# Reading a binding site centred on a tryptophan

What stands out on this target? A tryptophan, set in a strand among prolines and positively charged side chains. The target is a ferroxidase from Dikarya, and the binder is a small helical protein of 92 residues.

Target sequence: MDEYHALSDKAMDDILATLEEVVETRGNTNHEVDYHSGVLTLHLGQSGTYVINKQPPNKQIWLSSPISGPKRYDYHEETRTWVYSRDNRTLDGLLSEELSTIFGEPIKFSLD

Starting binder sequence: SLEEEEAKKLRKELIELFEKMLEFARKMYKEAKEKGDEESAAFYKDLVNQVLFYLNAVRQHNYPLKVPEEIKLDAQDLIKEAEKFIEYKRAQ

The two are predicted to dock like this:
């Protein structure tokens, strides 16, 4: 359980740092990111709201995307990545792809 | 469009399915707690949380068809895991 919290807290902190940079540099009153108690909320106005949260009982990170729906991510030790088993794609890959599309420019998340 | 109508129909079916799964999981959790079966209580509490995660998503959004099709597969996985757990407990 302590290893899960270390890994998941790092992932959440890395996501938050990137989102804070994006929201600050794109400067829009409809865009806001909040993080508290393991729950990250990203408000993107007309593009909708992302919720990303730690789920300790499952040792997972859960994502609710306004575009692609709910996904549950497991940590894979071999690759050191958070992976959704149904499509074998990474959490950082999904966020990079969807936010790049929303903002119309490359935005890269790295959760190593 | 026809795809939009299909998505709305599947969304409604998923809401009904998850509501039934939630009712079942809550009942089984309560029964497990009453019996002092902590292993079952933990399993069903987790199932409640997973069902609520999906149910909230389908209630709040009218996703394109691909998304509820994927969620349907997730619902089937949850059902299979519950069936495996029930079988495991019966074998004890």
């Amino acid at each position: 359980m302590d290893e899960y919290h270390a890994l998941s807290d790092k992932a959440m902190d890395d996501i938050l740092a990137t989102l804070e940079e994006v929201v600050e540099t794109r400067g829009n009153t409809n865009h806001e990111v909040d993080y508290h108690s393991g729950v990250l909320t990203l408000h993107l106005g007309q593009s909708g709201t992302y919720v990303i949260n730690k789920q300790p009982p499952n040792k997972q990170i859960w994502l609710s995307s306004p575009i692609s729906g709910p996904k549950r991510y497991d940590y894979h030790e071999e690759t050191r990545t958070w992976v959704y088993s149904r499509d074998n794609r990474t959490l950082d890959g999904l966020l990079s792809e969807e936010l790049s599309t929303i903002f119309g420019e490359p935005i890269k998340f790295s959760l190593d | 469009s026809l795809e939009e109508e299909e998505a709305k129909k599947l969304r409604k079916e998923l809401i009904e399915l998850f509501e039934k799964m939630l009712e079942f999981a809550r009942k089984m959790y309560k029964e497990a707690k009453e019996k002092g079966d902590e292993e079952s209580a933990a399993f069903y509490k987790d199932l409640v949380n997973q069902v609520l995660f999906y149910l909230n998503a389908v209630r709040q959004h009218n996703y394109p068809l691909k998304v509820p099709e994927e969620i349907k597969l997730d619902a089937q996985d949850l059902i299979k895991e519950a069936e495996k757990f029930i079988e495991y407990k019966r074998a004890q």

How does the starting binder meet this site? Its helix 2 lays Phe53 across the target's Trp62, Leu63, Pro70, Lys71 and Arg72, while helix 3 turns acidic residues towards the target's Lys71 and Arg86. Between the helices, a loop brings Tyr63 to the target's Ser65, Pro66 and Gly69.

Has any of this been seen in the laboratory? No: every structure and every outcome here is computed, and nobody has made or tested these binders. Each variant is compared with the incumbent, the best design so far, which at first is the starting binder.

## Helix 3 beside Tyr84 and Arg86

Is the E6M/D74S/Q76E variant predicted to bind the target more strongly? No, it appears comparable, and the incumbent stays. Positions 6, in helix 1, and 76, in helix 3, have no steady target contact before or after. In helix 3, Asp74 hydrogen-bonds to the target's Tyr84 and forms a salt bridge with its Arg86; Ser74 keeps only a hydrogen bond to Arg86. The binder's Glu70 now hydrogen-bonds to Tyr84, which may offset part of the loss.

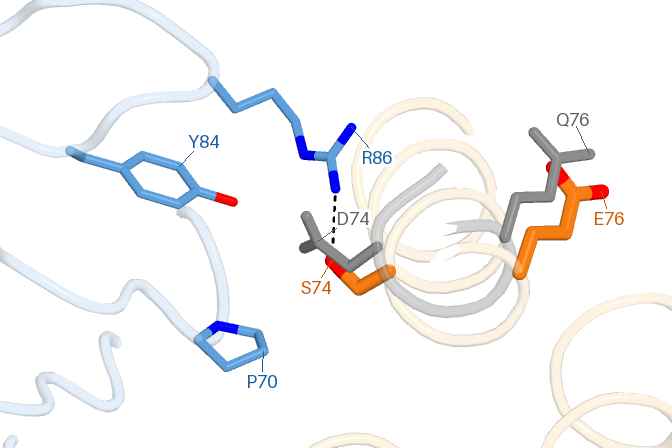
D74S and Q76E near the target's Pro70, Tyr84 and Arg86, with the old side chains in gray, the new ones in orange and the target's residues in blue. Dashes in these pictures mark polar contacts in a single prediction; the text counts only contacts that most of the models share.

## Two helices around Trp62, Pro70 and Lys71

What consequence does D46Q/E70Q/L73R have for the binding of the binder to the target? Binding is predicted to become much weaker, so the incumbent stays. In helix 2, Asp46 hydrogen-bonds to the target's Asn58, whereas Gln46 rests against Trp62. In helix 3, Glu70 loses its salt bridge with Lys71, and Arg73 sits near the target's Arg86, where Leu73 had made a backbone hydrogen bond. Two positive charges so close probably repel, but the whole pose changes and the three mutations cannot be separated.

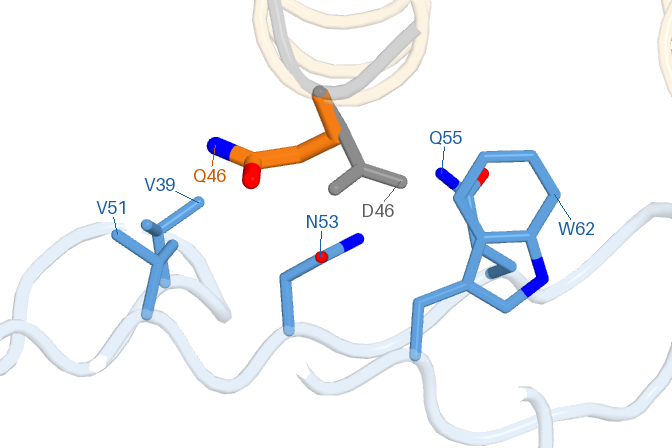
D46Q, with the old binder laid onto the new pose, near the target's Val39, Val51, Asn53, Gln55 and Trp62.

True or false: compared with the incumbent, D46A/N49V/E70L changes binding to the target very little. False; binding is predicted to deteriorate badly, and the incumbent stays. Ala46 touches Trp62 but cannot replace the hydrogen bond from Asp46 to Asn58. Residue 49, also in helix 2, makes only marginal contacts either way. Leu70 has no steady contact where Glu70 had paired with Lys71 and lain against Tyr84 and Arg86. An uncharged side chain likely suits this positive patch poorly, though the pose also changes.

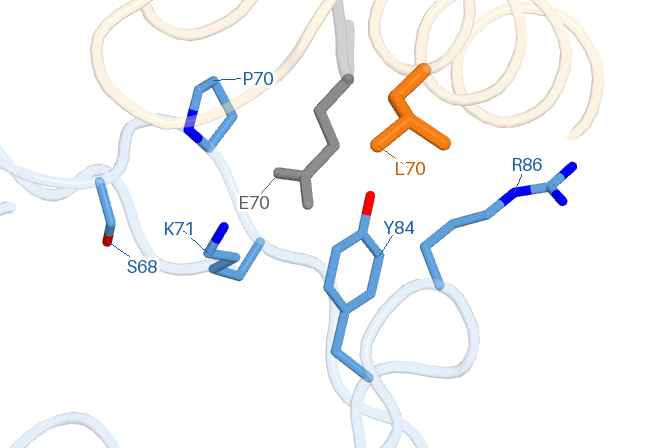
E70L near the target's Ser68, Pro70, Lys71, Tyr84 and Arg86.

When comparing with the incumbent, could you kindly tell me if the D46S/Y54F version has improved binding to the target? No, binding is predicted to decline sharply, and the incumbent stays. Both mutations are in helix 2. Ser46 just grazes Asn58, losing the hydrogen bond. Phe54 still lies against Pro70 and now Arg72, but without the hydroxyl it cannot keep Tyr54's hydrogen bond to Arg72. The disturbance reaches further: Phe53 loses Lys71 and Arg72, and Tyr63 loses its bond to the backbone of Ser65. Fewer polar anchors may explain the drop, with the two mutations' shares unknown.

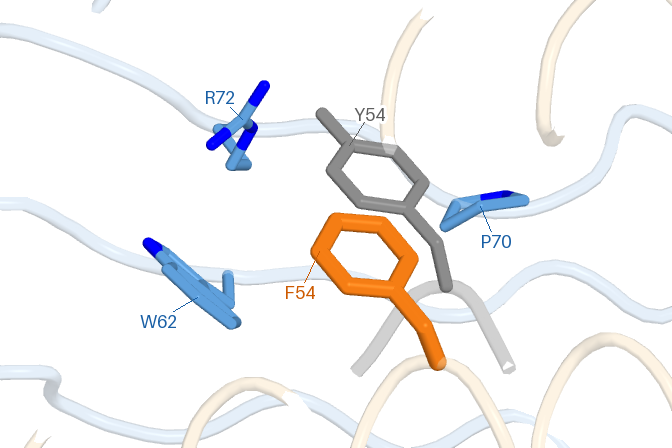
Y54F near the target's Trp62, Pro70 and Arg72.

Does I71M/L78K weaken or strengthen binding to the target? It is predicted to weaken it, and the incumbent stays. Both positions are in helix 3. Met71 covers Pro70 much as Ile71 does, so that contact gives little explanation. Leu78 only brushes the target's Arg72, while Lys78 brings a second positive charge near it, a likely source of repulsion.

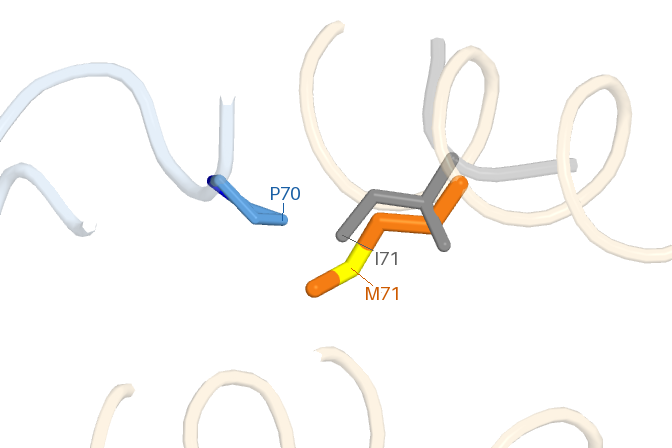
I71M near the target's Pro70.

## Phe53 and its surroundings

Would you expect Q50V/F53R/V67Y to destabilise the binder–target complex? Yes, the complex is likely strongly destabilised: the model settles on no reliable pose, and the incumbent stays. In helix 2, Gln50 lies on Trp62 and hydrogen-bonds to Arg72, while Phe53 covers the centre of the site. In helix 3, Val67 rests on the target's Ser68. With no dependable pose, the new contacts cannot be read, but arginine at position 53 would probably be unwelcome beside Lys71 and Arg72.

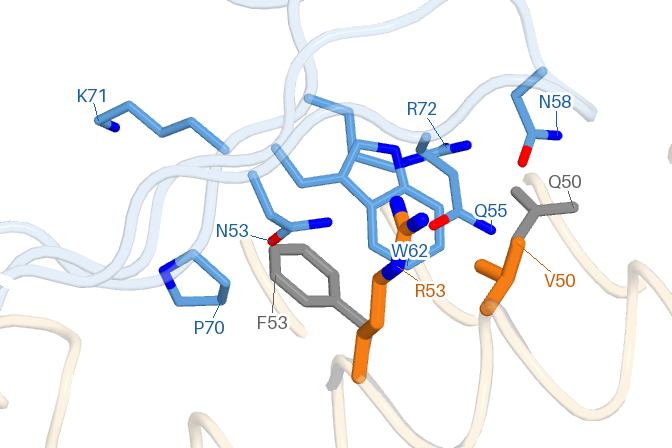
F53R and Q50V, with the variant laid onto the earlier design's pose, near the target's Asn53, Gln55, Asn58, Trp62, Pro70, Lys71 and Arg72.

Is the F53M/E70A variant predicted to bind the target more strongly? No, it appears to bind much more weakly, and the incumbent stays. Met53 still reaches Trp62, Pro70 and Arg72, but not Leu63 or Lys71. Ala70 merely grazes Arg86 and gives up the salt bridge with Lys71, while Leu73 loses its packing on Arg86. Methionine is greasy but not aromatic, which may make it a poorer partner for this surface; the loss of charge at position 70 clouds the comparison.

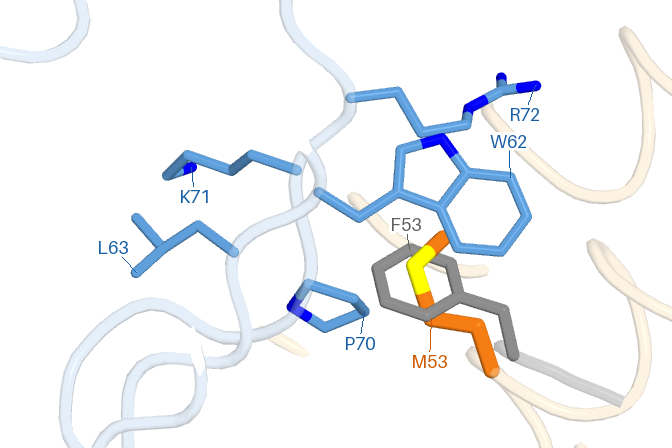
F53M near the target's Trp62, Leu63, Pro70, Lys71 and Arg72.

What consequence does F53H/A57P/D77E have for the binding of the binder to the target? Binding is predicted to become much weaker, and the incumbent stays. His53 keeps Trp62, Pro70 and Arg72 and hydrogen-bonds to the backbone of Lys71, but loses Leu63. Further along helix 2, Pro57 makes only light contact with Ser64 and Pro70, where Ala57 had packed on Pro70. In helix 3, Glu77 forms salt bridges with both Arg72 and Arg86, one more than Asp77. Histidine's smaller, more polar ring may cover the greasy centre less well, but this set does not isolate it.

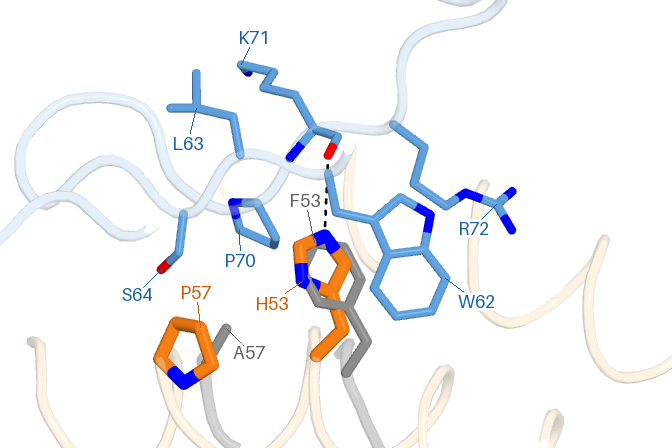
F53H and A57P near the target's Trp62, Leu63, Ser64, Pro70, Lys71 and Arg72.

## Helix 2 and the loop that follows it

True or false: compared with the incumbent, D46N/Q50E changes binding to the target very little. False; binding is predicted to improve, and this variant becomes the incumbent. Asn46 keeps the hydrogen bond to Asn58. Glu50 stays against Trp62, adds a hydrogen bond to Asn58 and turns the former hydrogen bond with Arg72 into a salt bridge. A negative charge facing Arg72 is a plausible reason for the gain, though the mutations arrive together.

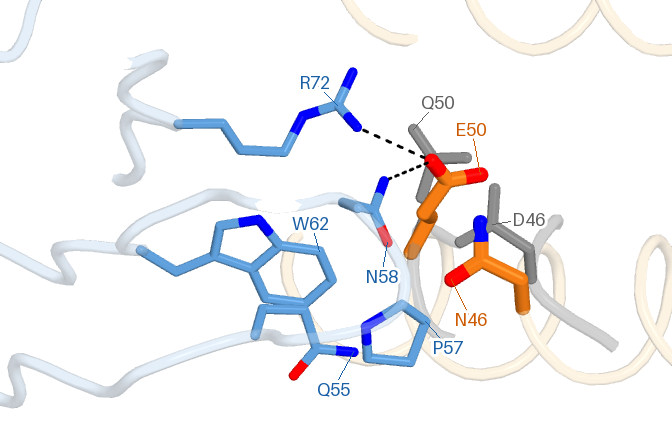
Q50E and D46N near the target's Gln55, Pro57, Asn58, Trp62 and Arg72.

When comparing with the incumbent, could you kindly tell me if the Y29H/N49D/H61Y version has improved binding to the target? No, binding is predicted to decline sharply, and the incumbent stays. Residue 29, in helix 1, has no steady target contact before or after, and residue 49 makes only marginal ones. In the loop, His61 lies on Pro66, but Tyr61 finds no steady contact here. The pose shifts, costing Phe53 its contact with Lys71 and Tyr63 its contacts with Ser65 and Gly69. The contacts do not show which mutation sets this off.

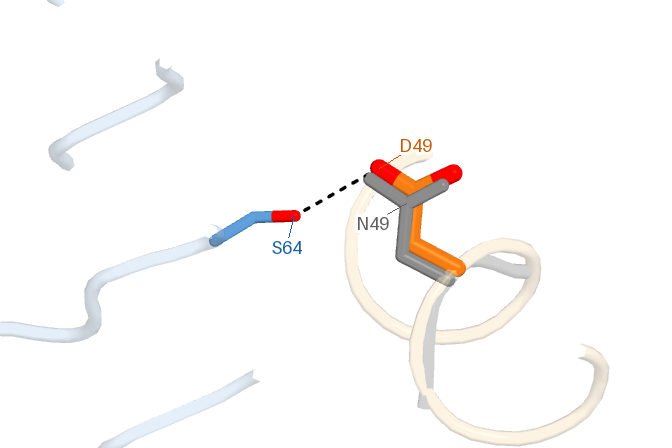
N49D, with the old binder laid onto the new pose, near the target's Ser64.

Does E50D/Y63L/L73N weaken or strengthen binding to the target? It is predicted to weaken it greatly, and the incumbent stays. Asp50 still touches Trp62 but loses the links to Asn58 and Arg72. Leu63 drops Tyr63's hydrogen bond to the backbone of Ser65 and only skims Pro66 and Gly69, while Asn73 only grazes Arg86. Asn46 moves from its bond with Asn58 to Pro57, and Phe53 loses Lys71 and Arg72 while gaining Ser64. Aspartate has glutamate's charge but a shorter side chain, which may be one reason among several.

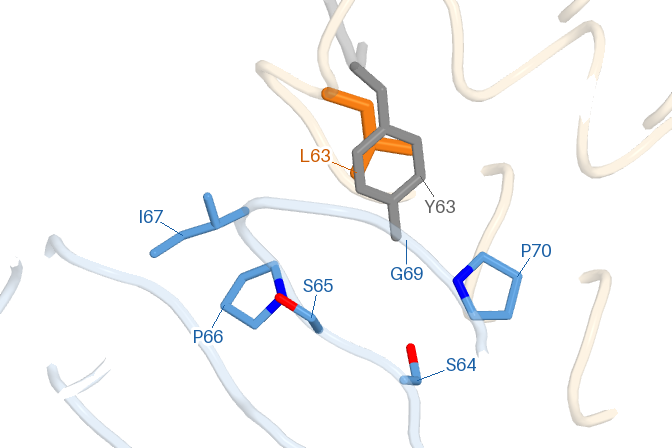
Y63L near the target's Ser64, Ser65, Pro66, Ile67, Gly69 and Pro70.

Would you expect A57P/H61Y/P68N to destabilise the binder–target complex? No, the complex is likely stabilised, and this variant becomes the incumbent. Pro57 packs on the target's Pro70, as Ala57 did. Tyr61 stays on Pro66, as His61 did, and adds a hydrogen bond to the backbone of Thr49. Residue 68, in helix 3, has no steady target contact either way. The extra hydrogen bond is the clearest new contact and may contribute, but the gain belongs to the set.

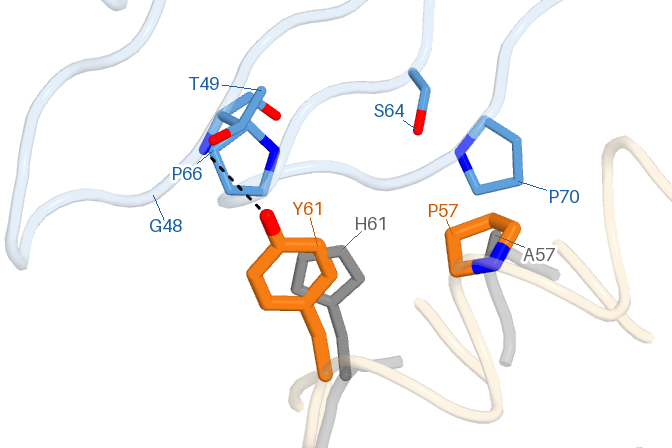
H61Y and A57P near the target's Gly48, Thr49, Ser64, Pro66 and Pro70.

Is the Y61M/L78D variant predicted to bind the target more strongly? No, it appears to bind much more weakly, and the incumbent stays. Met61 has no steady contact, so the links to Thr49 and Pro66 vanish, and neighbouring Tyr63 loses Ser65 and Pro66. Asp78 does form a salt bridge with Arg72, but Glu50 loses its own. The two acids may be competing for one arginine, leaving little net gain.

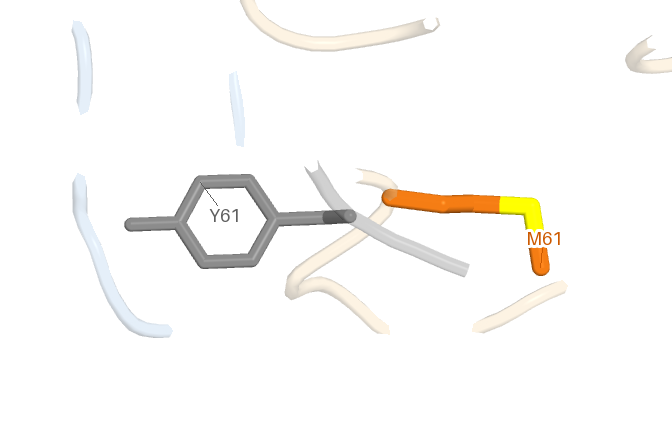
Y61M, with the old binder laid onto the new pose and no target residue close enough to be drawn.

## Aromatic side chains across helix 2 and the loop

What consequence does F53R/Y54N/Y63R have for the binding of the binder to the target? Binding is predicted to become much weaker, with no trustworthy pose, and the incumbent stays. The mutations remove three aromatic side chains: Phe53 from the centre, Tyr54 from Pro70 and Arg72, and Tyr63 from the stretch between Ser65 and Gly69. The replacement contacts cannot be read, but two added arginines probably sit badly with a site already rich in positive charge.

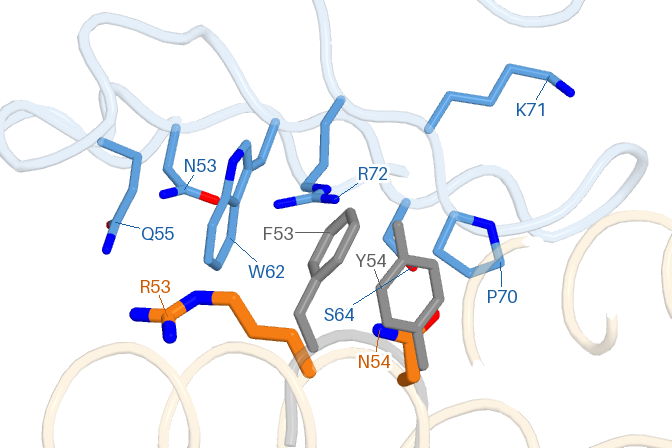
F53R and Y54N, with the variant laid onto the earlier design's pose, near the target's Asn53, Gln55, Trp62, Ser64, Pro70, Lys71 and Arg72.

True or false: compared with the incumbent, Y63K/E70Q/L78I changes binding to the target very little. False; binding is predicted to deteriorate, and the incumbent stays. Lys63 barely meets Gly69, losing Ser65, Pro66 and Ile67. Gln70 still lies against Arg86 but has no salt bridge with Lys71, and Ile78 touches Arg72 as lightly as Leu78 did. Tyr61 swaps its hydrogen bond to the backbone of Thr49 for one to the backbone of Pro66. Gln70's lack of charge may matter, alongside the loss of Tyr63.

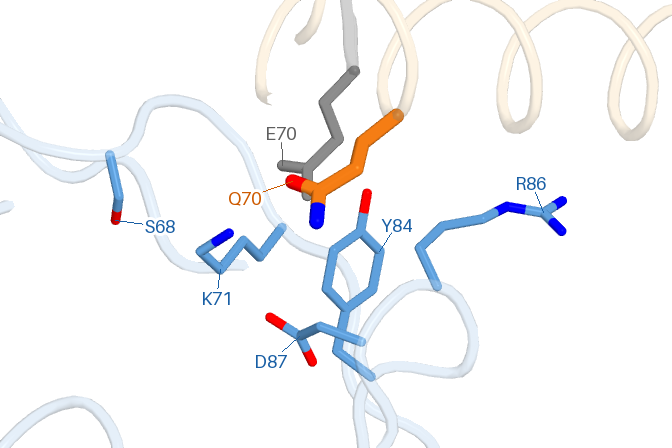
E70Q near the target's Ser68, Lys71, Tyr84, Arg86 and Asp87.

When comparing with the incumbent, could you kindly tell me if the F53Y/Y63H version has improved binding to the target? No, binding is predicted to decline sharply, and the incumbent stays. Tyr53 holds Trp62, Leu63 and Pro70 and gains a hydrogen bond to the backbone of Leu63, but loses Lys71 and Arg72. His63 retains only Gly69. Pro57 also comes away from Pro70, and Glu70 from Tyr84. The added hydroxyl may fit poorly in Phe53's place, though His63 could account for much of the decline.

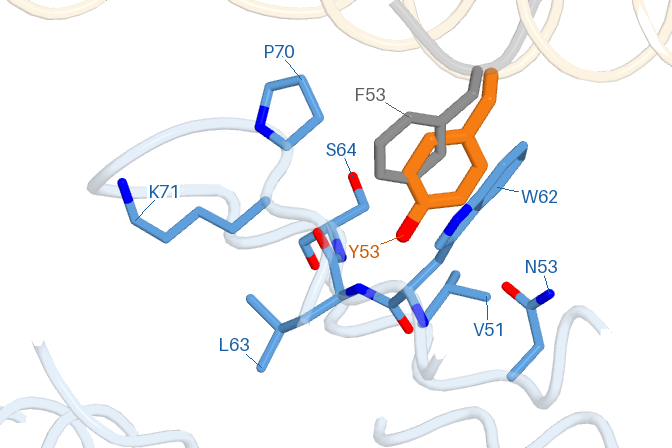
F53Y near the target's Val51, Asn53, Trp62, Leu63, Ser64, Pro70 and Lys71.

## The assembled interface

Which design stands at the end? The one carrying D46N, Q50E, A57P, H61Y and P68N, predicted to bind far better than the starting binder, with a confidently modelled interface.

Final binder sequence: SLEEEEAKKLRKELIELFEKMLEFARKMYKEAKEKGDEESAAFYKNLVNEVLFYLNPVRQYNYPLKVNEEIKLDAQDLIKEAEKFIEYKRAQ

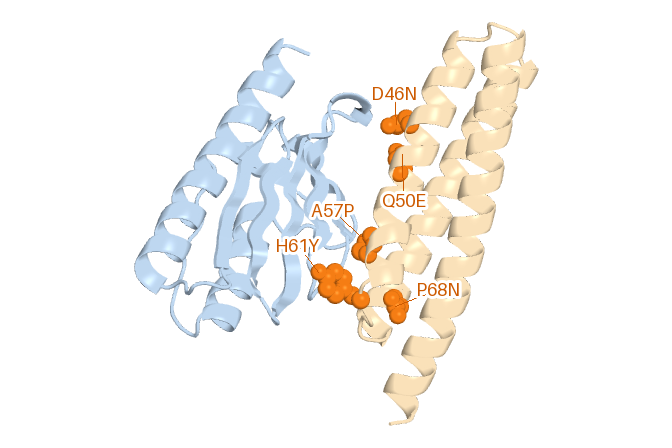
The whole final complex, with the target in pale blue, the binder in pale orange and the side chains that differ from the start as orange spheres.

## What this target wants from a binder

What should sit at the centre? The predictions favor phenylalanine at position 53, spread over Trp62, Leu63, Pro70, Lys71 and Arg72. Arginine, methionine, histidine and tyrosine all appear there in weaker variants, though never alone. Tyrosine is likewise favored at position 54, beside Pro70 and Arg72, and at position 63, along Ser65 to Gly69; every replacement tried at either belongs to a weaker set.

Where does charge help? Glutamate looks best at position 50, facing Asn58 and Arg72, and at position 70, facing Lys71. The shorter aspartate at 50 and the uncharged residues tried at 70 all come in weaker sets. Acids at 74 and 77 also face Arg86, yet serine at 74 is tolerated in a variant that comes out comparable.

What about the edges? Asparagine at 46 keeps the link to Asn58. Tyrosine at 61 can reach Thr49 and Pro66, and proline at 57 can cover Pro70, but each also appears in a weaker set, so their value seems to depend on the surroundings.

What is best avoided? Chiefly, new positive charge near Lys71, Arg72 or Arg86: each variant that adds it is predicted to be weaker. An extra acid is no sure remedy either, since Asp78 gains Arg72 while Glu50 loses it. Because most mutations were tried in company, these are leanings to test one at a time, not rules.